# Fitting a nanobody to a bacterial membrane protein

A phenylalanine on a helix offers its aromatic ring to a binder, amid a mostly helical site that also carries acidic and basic side chains. It belongs to our target, an integral membrane protein from the Rhizobium/Agrobacterium group. Every structure and binding outcome here comes from computation rather than experiment.

Target sequence: MLKILLALSMGAFCVSPVYAAEIHPPALSCLAAAAPARCEKLKKDFTAAYALAHKGDHGAQVTVAFCLSTGCRGAVIIDKVAACSWHIVIANSGAATVIDGSNLKDTCRPMTEEQKAAARALSHDLVRKIYNRPVAVADQM

Starting nanobody: QVQLQESGGGLVQAGGSLRLSCAVSGIIVEDATMYWYRQAPGKQRELVAIINPFDRIAYADSAKGRFTISRDNTKNTVYLQMDNLKPEDTAVYYCNAYRLGVHYWGQGTQVTVSS

Numbering runs sequentially along each chain, not by an antibody scheme. In the starting model, the binder's CDR1 loop faces target Arg38, Lys41 and Arg73, its CDR2 covers that phenylalanine, Phe66, and its CDR3 reaches the target between Asp45 and Ala60. Each candidate makes swaps in the current lead, the best binder design so far.

## 1. Tyr98→Phe + Gly101→Pro

These swaps are predicted to leave the nanobody a much weaker binder. In CDR3, Tyr98 hydrogen-bonds to target Asp57 and the backbone of Ala60 while resting against Gly59. Binder Gly101 only grazes target Leu52 and Asp57.

The candidate cannot be placed reliably, so its contacts are unknown. Phenylalanine lacks tyrosine's hydroxyl and proline restricts the backbone, and either could be responsible. The starting design remains the current lead.

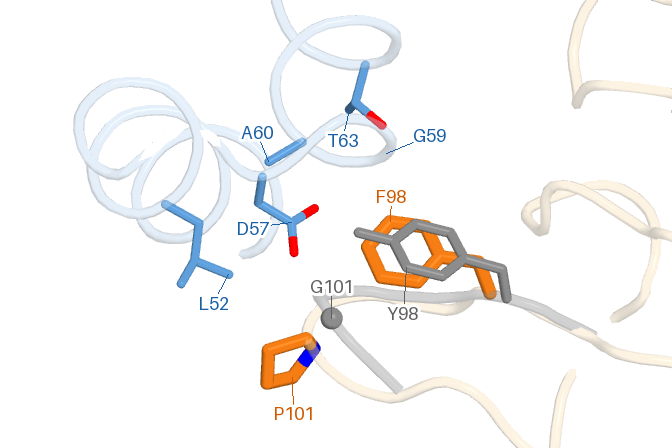
Tyr98→Phe + Gly101→Pro, with old side chains in gray, new ones in orange, and target Leu52, Asp57, Gly59 and Ala60 in blue. Only one of the repeated predictions is pictured each time, with dashes for its possible hydrogen bonds; the description keeps to bonds found in a majority of the models.

## 2. Leu100→Trp

Judged against the current lead, this swap greatly diminishes predicted binding. Leu100, in CDR3, lies against Asp45 and Ala49 on a target helix. No trustworthy arrangement emerges with tryptophan, whose double ring may be too bulky for that surface. Leucine stays.

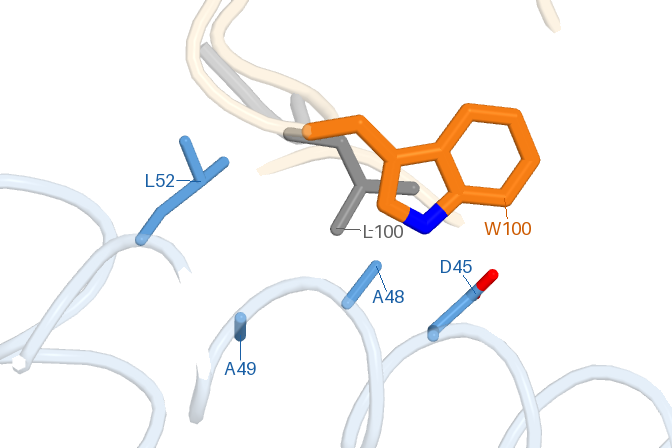
Leu100→Trp beside target Asp45, Ala48, Ala49 and Leu52.

## 3. Ala58→Leu + Arg99→Trp

In silico, this candidate's affinity falls far below the current lead's. Ala58 in CDR2 touches target Ile99, while Arg99 in CDR3 forms a salt bridge with target Asp45, despite the like charge of target Lys41 nearby.

The new complex is too uncertain to read. Tryptophan cannot supply the salt bridge and leucine might crowd target Ile99, but their effects cannot be separated. Neither is kept.

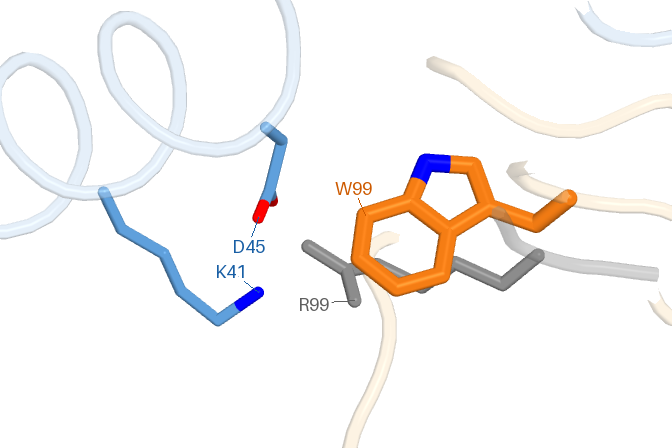
Arg99→Trp with target Lys41 and Asp45.

## 4. Phe54→Leu + Arg56→Asp

The expected effect of this pair is weaker binding. In CDR2, Phe54 nestles against target Phe66 and Cys67, whereas leucine contacts target Cys72 and Arg73 instead. Binder Arg56 lies along Phe66, hydrogen-bonds to target Asn103 and pairs with target Asp106. Aspartate merely brushes Phe66.

Both swaps withdraw contact from the target's aromatic ring, a plausible cause of the decline, and the charge reversal may add to it. The current lead stands.

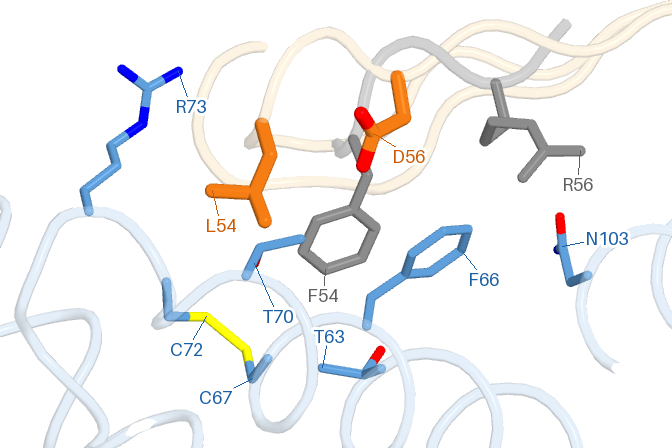
Phe54→Leu + Arg56→Asp among target Phe66, Cys67, Cys72, Arg73 and Asn103.

## 5. Ile28→Thr + Asp31→Lys

The thing to know about these CDR1 swaps is that they sharply weaken the modelled interaction. Ile28 has no lasting contact with the target. Asp31 forms salt bridges with target Arg38 and Lys41, although it also sits near the target's acidic Asp45.

The candidate has no dependable placement. Lysine would bring positive charge up against basic partners, making it the likelier culprit, though this pair alone cannot show that. Both swaps are dropped.

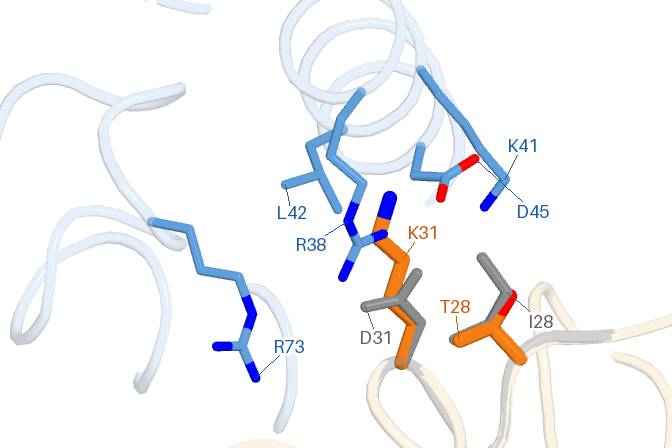
Ile28→Thr + Asp31→Lys laid onto the earlier design's pose, near target Arg38, Lys41 and Asp45.

## 6. Arg99→Tyr + Gly101→Leu

Adding these swaps is expected to make binding much weaker. Tyrosine removes the charge that binder Arg99 offers target Asp45. Leucine adds bulk where binder Gly101 skims target Leu52 and Asp57, and may restrict the loop's shape. With the new binding geometry unresolved, either explanation remains possible, and the current lead is unchanged.

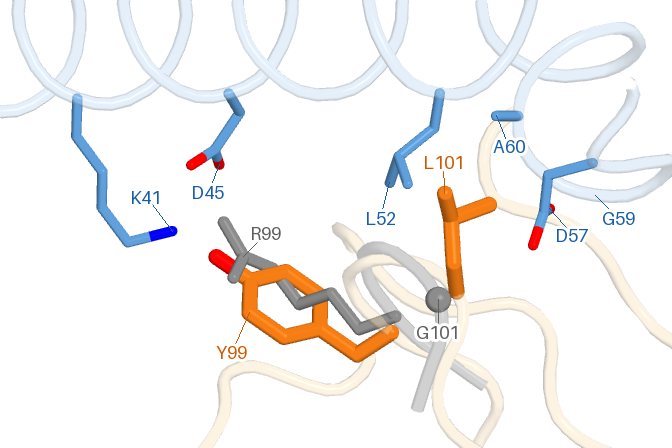
Arg99→Tyr + Gly101→Leu laid onto the earlier design's pose, with target Lys41, Asp45, Leu52 and Asp57.

## 7. Leu100→Glu

Swapping in glutamate is predicted to give a far weaker binder. Leucine presents an uncharged surface to target Asp45 and Ala49. Glutamate would give up that nonpolar contact and put one acid beside another. Repulsion is only an inference, since the candidate settles into no clear position. Leucine is retained.

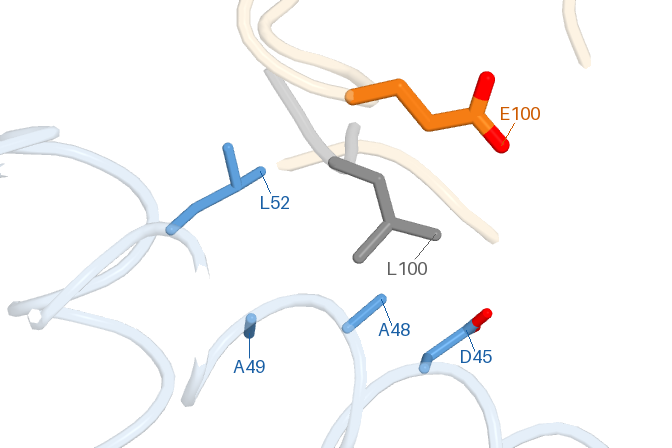
Leu100→Glu next to target Asp45, Ala48, Ala49 and Leu52.

## 8. Asp31→Ser

Compared with the current lead, serine confers greatly diminished binding in the prediction. No credible complex emerges, but a neutral hydroxyl cannot replace aspartate's salt bridges to target Arg38 and Lys41.

Because this swap comes alone, it suggests that simply losing the negative charge is costly, even without the reversal in candidate 5. Aspartate stays.

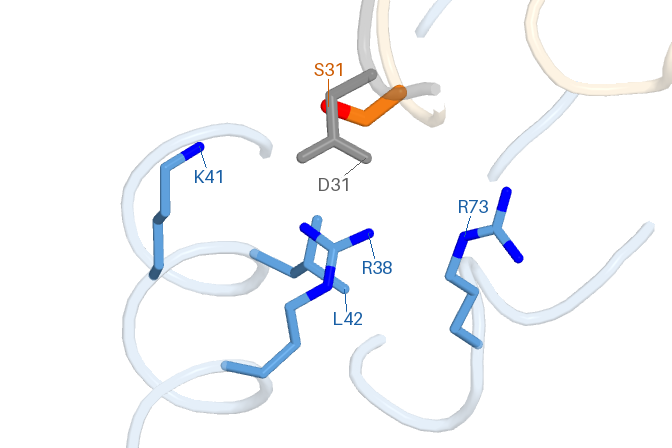
Asp31→Ser laid onto the earlier design's pose, with target Arg38, Lys41, Leu42 and Arg73.

## 9. Phe54→Gln + Leu100→Ile

Computed affinity declines relative to the current lead. Glutamine puts a polar amide where binder Phe54 meets target Phe66 and Cys67. Isoleucine stays hydrophobic but branches closer to the backbone than leucine, which could alter the fit against target Asp45 and Ala49.

The new contacts cannot be assigned with confidence, nor the blame divided. Neither swap goes forward.

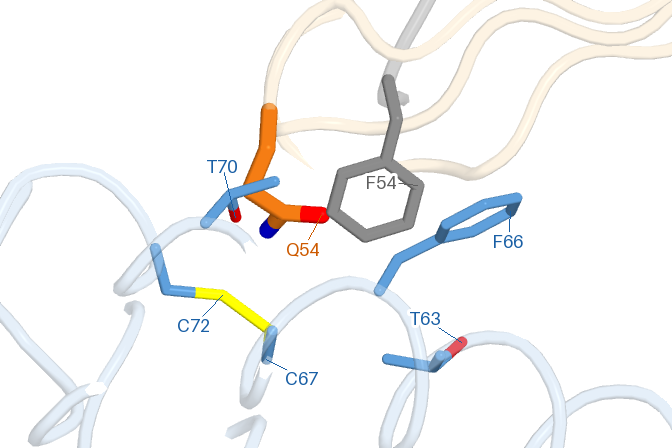
Phe54→Gln near target Thr63, Phe66, Cys67, Thr70 and Cys72.

## 10. Arg56→His + His103→Asn

The predicted effect of this pair is stronger binding. Binder His56 keeps contact with target Phe66 but gives up arginine's links to target Asn103 and Asp106. The binder's own position 103, in CDR3, makes no consistent contact before or after.

Elsewhere, framework Leu47 now meets target Thr97 and Ile99. Binder Glu30 gains a backbone hydrogen bond with target Arg38 and loses its packing and salt bridge with target Arg73, while binder Leu100 eases off target Ala49.

A compact ring against Phe66 may let the nanobody settle differently, but neither swap can be credited alone. Both are carried forward as the current lead.

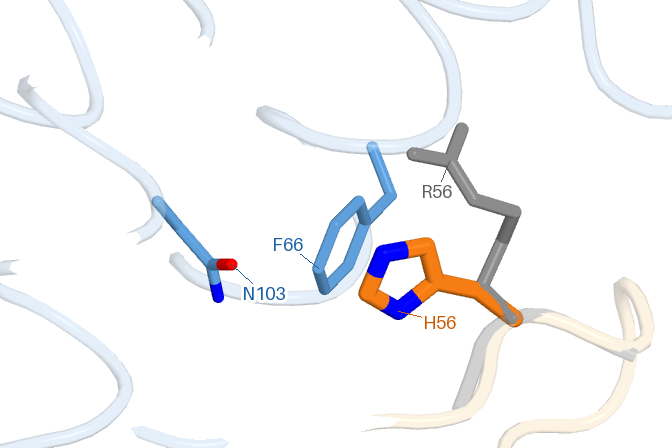
Arg56→His, with the old binder laid onto the new pose, beside target Phe66 and Asn103.

## 11. Ile28→Thr

The point about this swap is that it leaves the modelled interaction about the same. Neither side chain steadily engages the target from this CDR1 position. That supports blaming Asp31→Lys in candidate 5, although the background has since changed. Threonine is not adopted.

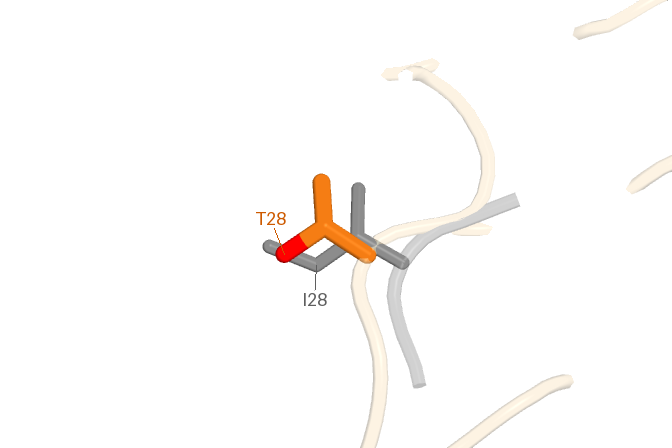
Ile28→Thr, with no target residue close enough to be drawn.

## 12. Ile50→Ser

Putting serine here is expected to make binding much tighter. In the current lead, Ile50 of CDR2 presses against target Ile99, which serine hardly reaches. Target Arg38 also loses its packing and backbone hydrogen bond with binder Glu30, and its salt bridge with binder Asp31.

These losses do not explain the gain. A smaller side chain might relieve crowding near Ile99, but that is conjecture. This candidate becomes the current lead.

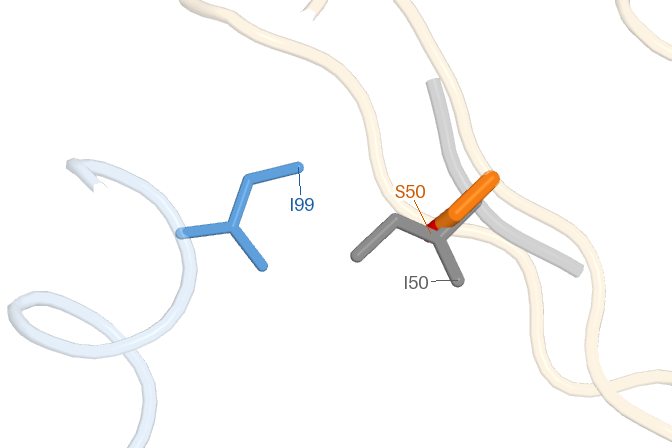
Ile50→Ser beside target Ile99.

## 13. Tyr98→Asn

Swapping in asparagine is predicted to leave a much weaker binder. Binder Tyr98 rests on target Asp57 and Gly59 and hydrogen-bonds to Asp57 and the Ala60 backbone. Asparagine can also form hydrogen bonds, but probably lacks the reach and surface to do this job, and the candidate finds no convincing placement.

Together with candidate 1, this hints that both ring and hydroxyl matter, though the hydroxyl's role is not isolated. Tyrosine stays.

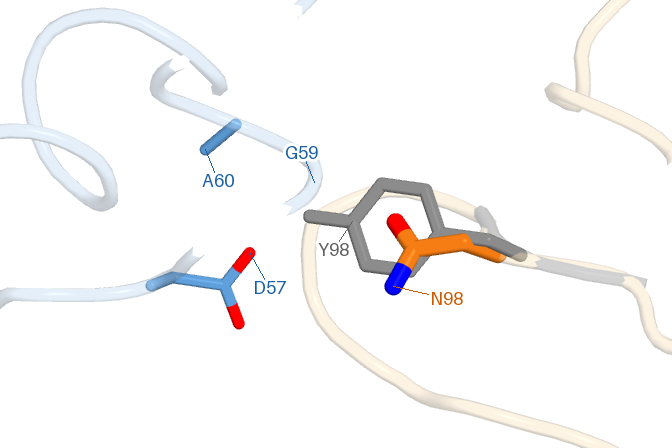
Tyr98→Asn with target Asp57, Gly59 and Ala60.

## 14. Leu100→Phe

Set against the current lead, phenylalanine confers much poorer predicted binding. By now binder Leu100 only skims target Asp45, Ala48, Ala49 and Leu52. Phenylalanine sits more firmly on Asp45 and Ala48, yet binder Phe54 loses its packing against target Arg73.

The larger ring may gain local contact by disturbing the fit elsewhere, so it pays to inspect the whole interface after a swap. The current lead holds.

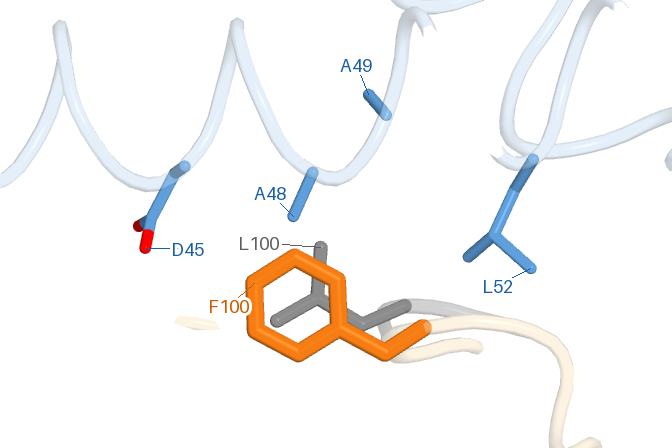
Leu100→Phe against target Asp45, Ala48, Ala49 and Leu52.

## 15. Arg99→Phe

In silico, affinity drops steeply from that of the current lead. Phenylalanine removes both the like-charge encounter with target Lys41 and the salt bridge to target Asp45, and the resulting complex is poorly defined.

This lone swap suggests that the attraction outweighs the repulsion, consistent with the aromatic replacements in candidates 3 and 6. Arginine is kept.

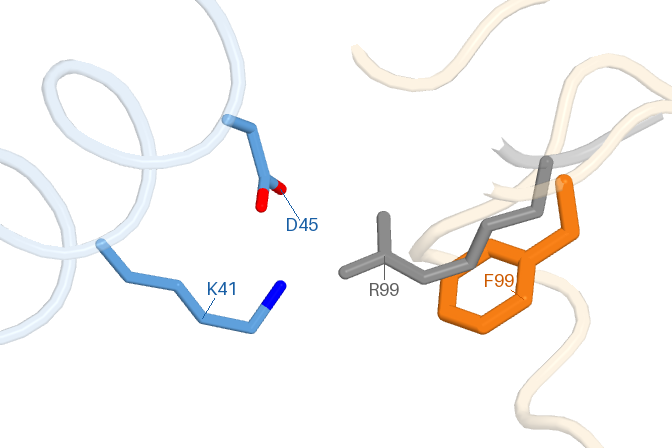
Arg99→Phe laid onto the earlier design's pose, with target Lys41 and Asp45.

## What this target wants from a binder

The best design overall is candidate 12, carrying Ile50→Ser + Arg56→His + His103→Asn. Its predicted binding is far better than the starting design's, and its interface is modelled with confidence.

Final sequence: QVQLQESGGGLVQAGGSLRLSCAVSGIIVEDATMYWYRQAPGKQRELVASINPFDHIAYADSAKGRFTISRDNTKNTVYLQMDNLKPEDTAVYYCNAYRLGVNYWGQGTQVTVSS

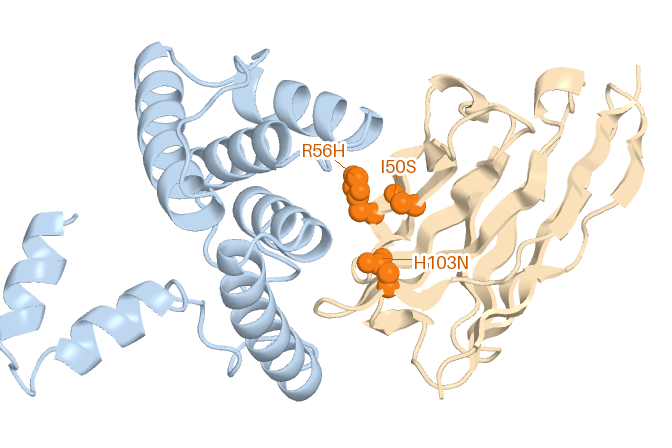
The whole final complex, with the target pale blue, the binder pale orange, and side chains that differ from the start as orange spheres.

The predictions favor matched charges. Binder Asp31 pairs with target Lys41, and binder Arg99 with target Asp45. Binder Glu30 and Asp55 also pair with target Arg38 and Arg73 respectively, though no swap tests them.

They also favor rings in particular places: binder Tyr98 for packing and hydrogen bonding around target Asp57, and binder Phe54 and His56 against target Phe66. The evidence at positions 54 and 56 comes only from paired swaps. Near target Ile99, small serine is preferred to isoleucine at binder position 50, while binder Leu47 and Ala58 supply nonpolar contact.

On these predictions, avoid neutralizing or reversing the binder's Asp31, shortening Tyr98, trading Arg99 for an aromatic residue, or replacing Leu100 with a ring or an acid.